Mutating a nanobody against a MarR family regulator

The target is a MarR family DNA-binding transcriptional regulator from Actinomycetes, possibly a single domain of it.

Target: MRKEAEHARIDDQLCFALYSASLAVSGAYRAMLKQHGLTYPQYLAMLALWERDGCSVAELGSALRLESSTLSPMLKRLEALTLVSRRRSRDDERVTLLTVTPRGWLLEAAVTPVREEIESSTGLDAEAFAALRESLFVLRDRFA

Starting nanobody, numbered sequentially: EVQLVESGGGLVQAGGSLRLSCVASGILSRTRGSAWYRQPPGNERDWVATIAADETMYADSVKGRFTVSRDNAKNTLYLQMNSLEPEDTATYYCWDIRYRIWGQGTLVTVSS

Modelled complex:
């Protein structure tokens, strides 16, 4: 019987495992995102803002680990959809603050049940789900 | 323990109307929202409409035909459904961000 693998197999590669898992998870949100005219990164921005309404653009960029060149067009789109508004800080004109609009809060209620159903569909119990998430954050922080 | 109870479903001819109710045993969220979802036979739940205070949002498929409203004194959410189509056949559920729970649902069947 021949050896089954003589070269590095793509399924053994951490880089492919991360890439393919990310595509699969974001793909599970596709119908919901299309319904609301959002990309997956824009949805992640809303998740962060629902947690920290009133944060600065810099704080959002840090939380999402995105540079301003990526973040700026994303925020313009969210503002065009009337989900977020921007204002200058009274304390420092160089600081831009982000507020979730009333329509942005309605979006949370519209989509949260879908996120919860998708997470339930992973088949992971609470401990396994938390352990997987923590492992991914440990890996992320090693390459930060 | 908060419960949500949907009612008002039934069999209706295409082009007809129904009004669904969702009675909550506790206070519905005023600022973050309550929602109607529906689950067509054999399919996943789809978002229908969301309301908070005076703001509403609707799925494109129901816009102009459905109206969500609420009575805060009665902790009741309503869905007025007009110009019903066979594609509207589904079990309809209400949901609220404060409690993050589903009711039992109410079945709407639209015959052609």

All structures here are computed, and every verdict on binding is a prediction from the modeled interface, not a measurement.

The first mutant, R98K with R100K, is predicted to leave stability about unchanged, so the starting nanobody remains the template. Both positions lie in CDR3, and 98 makes no steady contact with either side chain. Lys100 loses the arginine's salt bridge to target Glu116 and still sits near the like-charged Arg115, which suggests that the bridge contributes little.

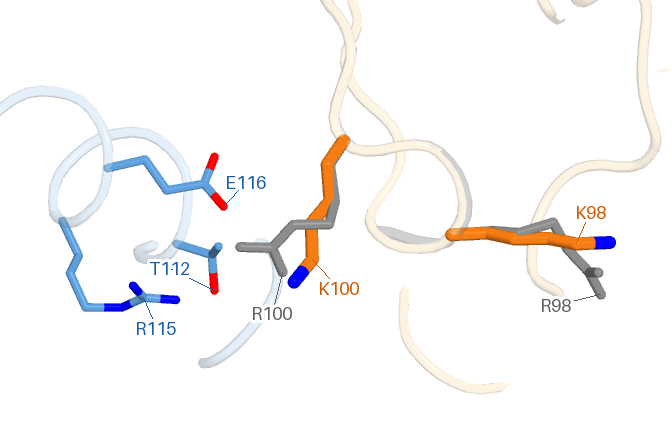
R98K and R100K with target Thr112, Arg115 and Glu116, with old side chains gray, new ones orange and target residues blue. Each close-up shows one of several predicted models, with close polar atoms joined by dashes; only those that persist from model to model count as bonds in the text.

R32K with I97S is disfavored by the calculation. In CDR1, Lys32 still lies against target Trp105 but loses the salt bridge to Glu108. Ser97 in CDR3 trades packing against target Glu108, Ala109 and Thr112 for a hydrogen bond to Glu108, apparently a poor exchange. The pose also shifts: framework Tyr37 moves its hydrogen bond from the target's Ala110 backbone to that of Ala109 and leaves Val114.

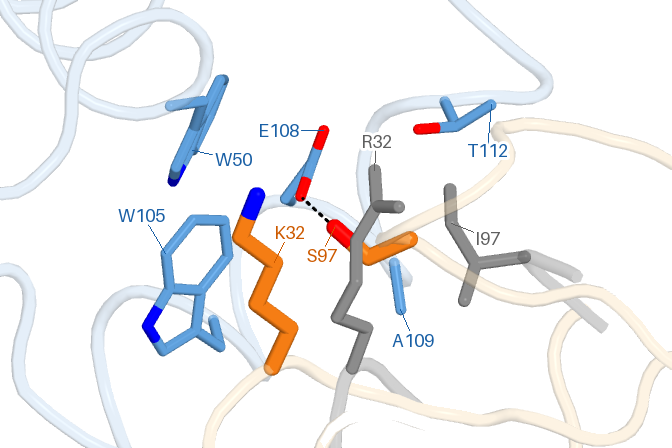
R32K and I97S near target Trp105, Glu108, Ala109 and Thr112.

Together, A35F, E55L and A59Y are predicted to destabilize the complex greatly, leaving no reliable pose. In the template, Ala35 (CDR1) and Ala59 (CDR2) only graze target Ala109 and Gln35 respectively, while Glu55 (CDR2) rests on Pro102 and Leu106. Aromatic rings may not fit where the alanines were, though the lost glutamate could also matter.

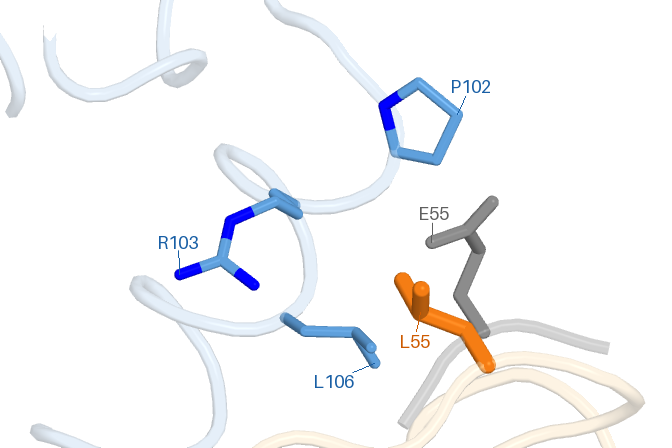
E55L with target Pro102, Arg103 and Leu106.

R32K paired with M57E is strongly disfavored, and the model cannot place the nanobody with confidence. Met57 in CDR2 normally packs against target Arg103, Leu106 and Leu107. Since the earlier R32K mutant kept a pose, suspicion falls on the glutamate, whose charge would be costly to bury against leucines.

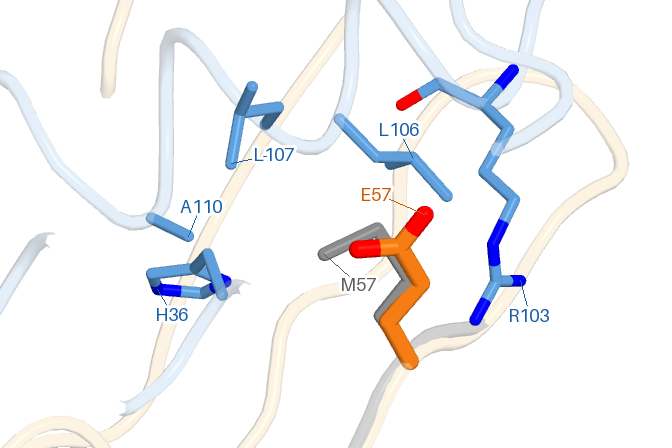
M57E overlaid on the template pose, near target Arg103, Leu106 and Leu107.

The calculation strongly disfavors T50H, T56K and I97V, finding no dependable pose. The template's CDR2 threonines sit by target Leu106, with Thr50 packed against it and Thr56 just brushing it and Arg103. Histidine may crowd the leucine, lysine may repel the arginine, and valine shortens the side chain that covers Ala109 and Thr112.

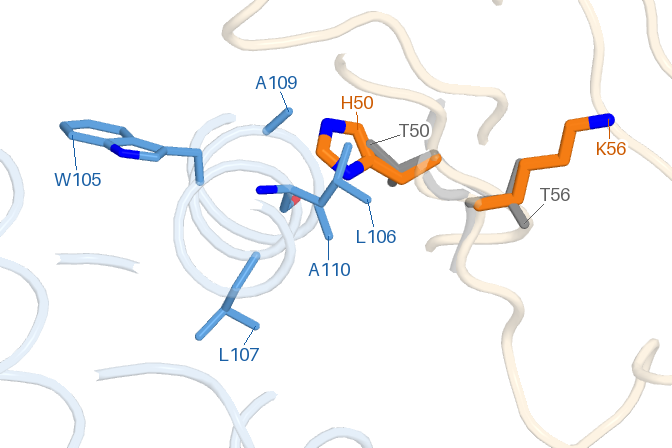
T50H and T56K overlaid on the template pose, near target Leu106, Ala109 and Ala110.

T50V with T56N is predicted to be highly destabilizing, with no trustworthy pose. Valine has nearly threonine's shape, so it might be expected to suit target Leu106. The hydroxyl at 50 may matter, or asparagine may fit poorly at 56, but the contacts do not settle this.

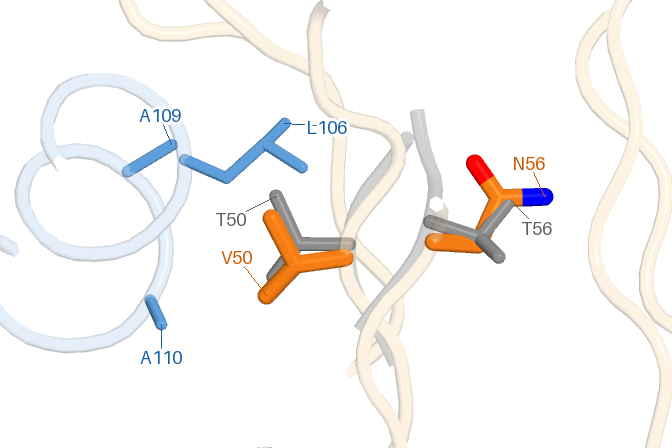
T50V and T56N overlaid on the template pose, with target Leu106, Ala109 and Ala110.

E55D with W95F is heavily disfavored and gives no credible pose. Trp95 in CDR3 spreads across target Ala109, Thr112 and Pro113, a surface that a smaller ring would probably cover less well. Aspartate keeps the charge at 55 but has less reach toward target Pro102 and Leu106.

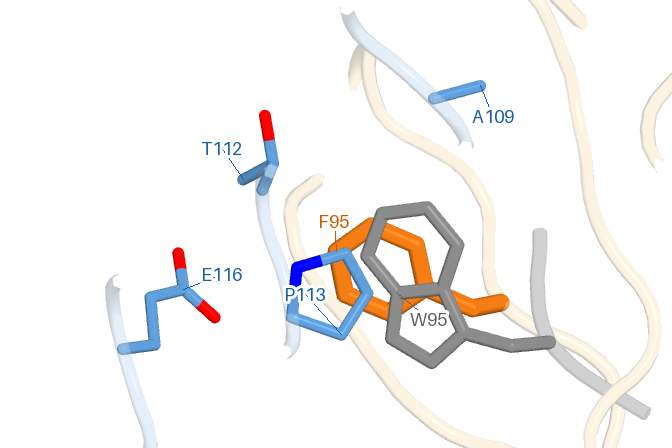
W95F with target Ala109, Thr112, Pro113 and Glu116.

Combining I51T, W95F and I97L brings a large predicted destabilization, and the pose becomes uncertain. Ile51 in CDR2 hardly meets target Leu106, whereas Trp95 and Ile97 both pack on Ala109 and Thr112. The CDR3 mutations remain hydrophobic, so shape may count here as well as chemistry.

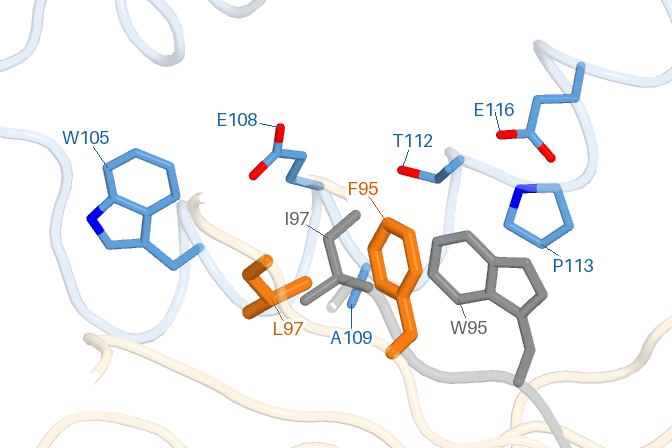
W95F and I97L near target Glu108, Ala109, Thr112 and Pro113.

The CDR2 mutant A52K, T56V, A59T is strongly disfavored, without a convincing pose. Of the original residues, only Ala52 packs appreciably on the target, at Leu106. A long, charged lysine seems ill suited to that spot, although its effect cannot be separated from the others.

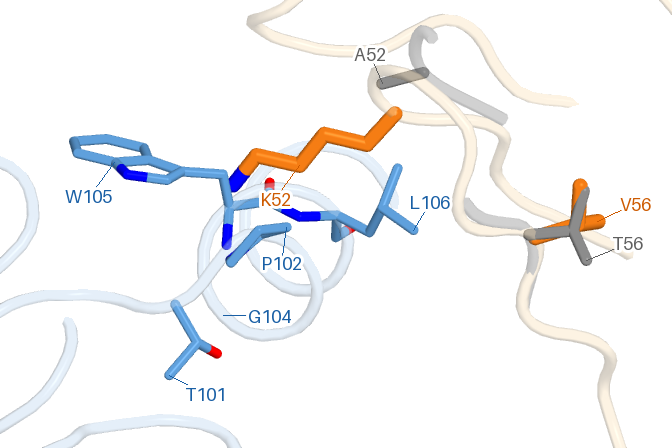
A52K and T56V overlaid on the template pose, near target Pro102, Trp105 and Leu106.

M57K with R100K is predicted to destabilize the complex severely, and no firm pose emerges. R100K was tolerated in the first mutant, which points to M57K. Lysine would bring a positive charge against target Leu106 and Leu107, next to Arg103. Both charges have now fared badly at 57, consistent with a need for a nonpolar side chain.

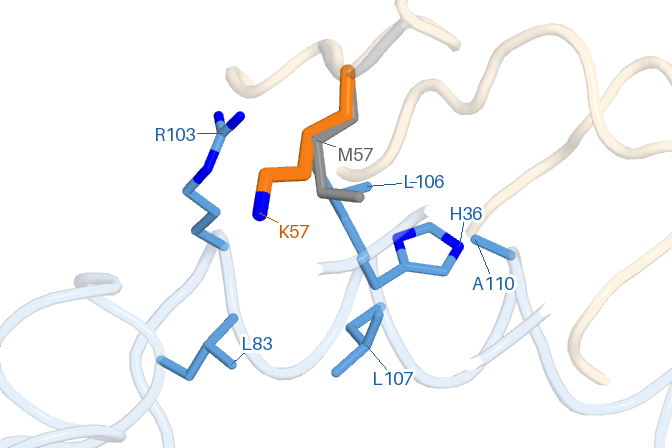
M57K overlaid on the template pose, near target Arg103, Leu106 and Leu107.

G33L, A59H and I97Y are together strongly disfavored, leaving the placement unresolved. Gly33 in CDR1 skims target Leu106 and Ala109, Ala59 skims Gln35, and Ile97 already lies against the target helix. Every mutation adds bulk, so crowding is a plausible cause.

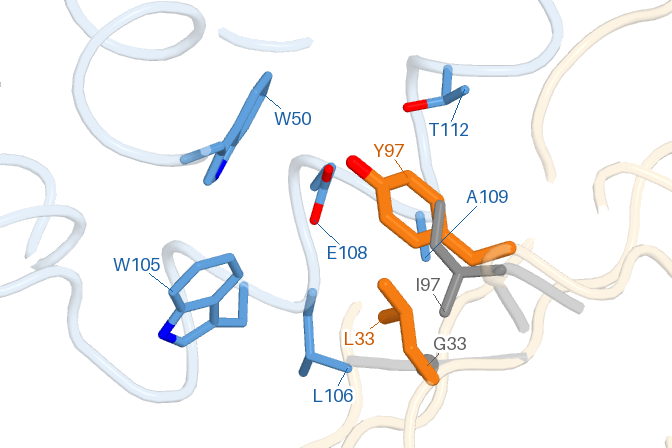
G33L and I97Y overlaid on the template pose, near target Leu106, Glu108, Ala109 and Thr112.

For R32G, I51H and A52S, the prediction is a large destabilization with no reliable pose. Glycine removes the side chain that pairs with target Glu108 and leans on Trp105. Serine adds polarity where Ala52 meets target Leu106, while the effect of histidine at the marginal position 51 is unclear.

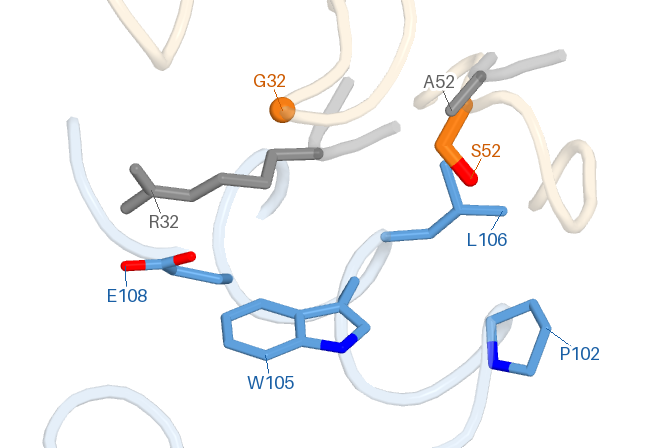
R32G and A52S overlaid on the template pose, with target Pro102, Trp105, Leu106 and Glu108.

A35S with I51N is predicted to stabilize the complex, and this mutant becomes the template. Where alanine only grazed target Ala109, Ser35 hydrogen bonds to its backbone, and the nanobody's Thr50 gains packing against Ala110. Asn51 stays as marginal to target Leu106 as isoleucine was. A hydroxyl that reaches the backbone with little added bulk is the likelier explanation, though neither mutation is tested alone.

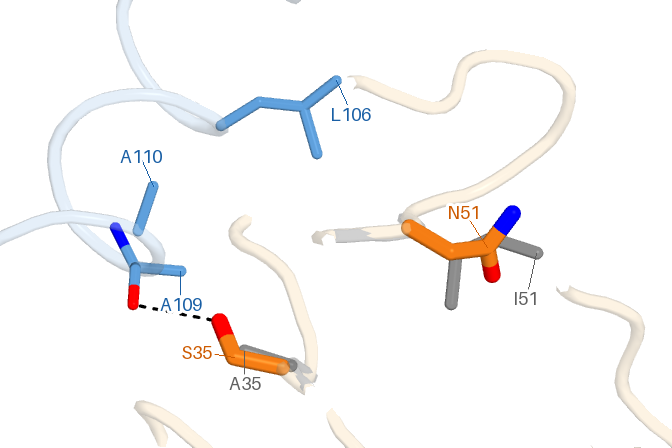
A35S and I51N with target Leu106, Ala109 and Ala110.

Added to this template, T31N, T50S and T56S are favored by the calculation and are carried forward. Position 31 in CDR1 still just brushes target Trp105. Ser50 keeps target Leu106 but gives up Ala109 and Ala110, and the nanobody's Ala52 loses its packing on Leu106. Ser56, however, now hydrogen bonds through its backbone to target Arg103. The smaller serines may let CDR2 settle differently, gaining a polar contact that outweighs the lost packing.

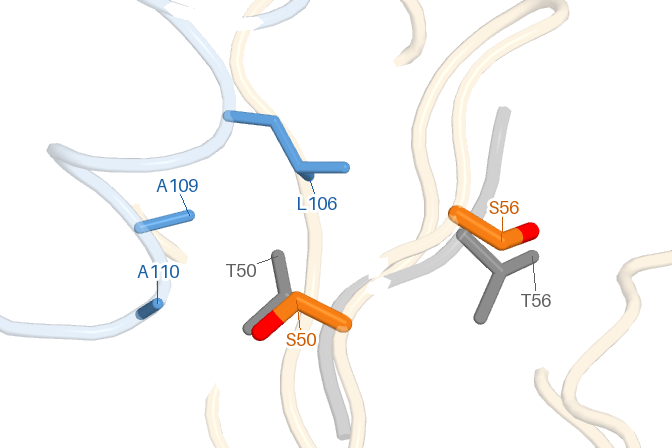
T50S and T56S with target Leu106, Ala109 and Ala110.

R32D, S35N and S50A are predicted to destabilize the new template greatly, and a dependable pose is lost. Aspartate puts a negative charge where Arg32 paired with target Glu108. Asparagine may be too large to reproduce the bond from Ser35 to target Ala109, and alanine removes the hydroxyl at 50, beside Leu106.

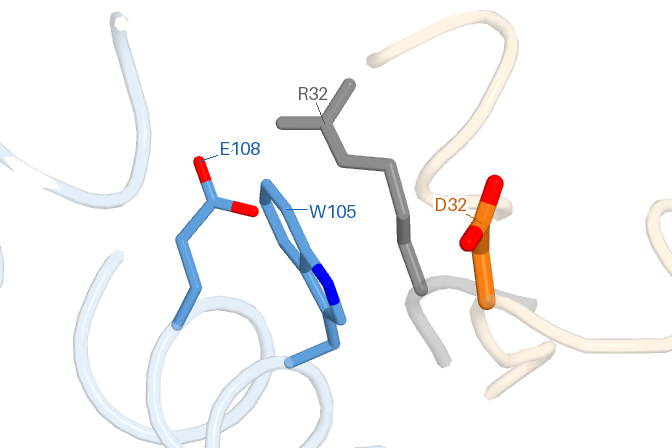
R32D with target Trp105 and Glu108.

S35V, A59L and W95M are strongly disfavored, although a pose remains. Val35 packs on target Ala109 but cannot make serine's hydrogen bond. Met95 keeps target Pro113 while losing Ala109 and Thr112, and the nanobody's Glu55 and Ile97 lose packing on Arg103 and Glu108 respectively. New packing between Leu59 and target Gln35 apparently does not compensate.

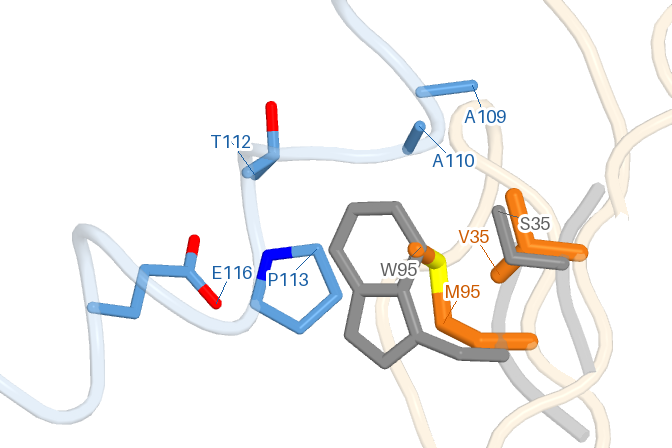
S35V and W95M near target Ala109, Ala110, Thr112 and Pro113.

The best design overall carries T31N, A35S, T50S, I51N and T56S. It has a confidently modeled interface and is predicted to form a far more stable complex than the starting nanobody.

Final nanobody: EVQLVESGGGLVQAGGSLRLSCVASGILSRNRGSSWYRQPPGNERDWVASNAADESMYADSVKGRFTVSRDNAKNTLYLQMNSLEPEDTATYYCWDIRYRIWGQGTLVTVSS

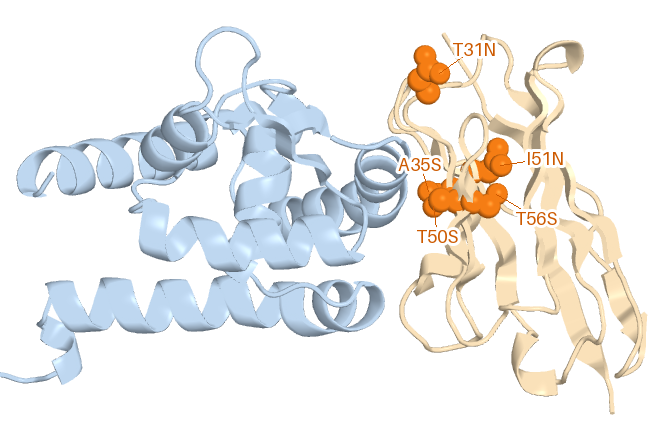
The final complex, with the target pale blue, the nanobody pale orange and the mutated side chains as orange spheres.

The predictions favor a binder that lies closely along the target's helical stretch from Pro102 to Glu116. Its nonpolar contacts come from Met57 against target Leu106 and Leu107, and from Trp95 and Ile97 over Ala109 and Thr112. The framework adds Tyr37 and Trp102 on target Pro113, and Trp47 on Gln35, His36 and Ala110, though these are never mutated.

Among polar contacts, the calculation favors Arg32 opposite target Glu108, and Ser35 and Tyr37 bonding to the backbone of Ala109 and Ala110. Serines suit 50 and 56, and in the final model both the Ser56 backbone and a salt bridge from Glu55 engage target Arg103. Lysine appears tolerable at 98 and 100.

The predictions argue against charge at 57, bulk at 33, 35, 50, 52 or 59, losing the hydroxyl at 35 or 50, and replacing Arg32, Trp95 or Ile97. Because every mutant combines mutations, these preferences are inferences about each position.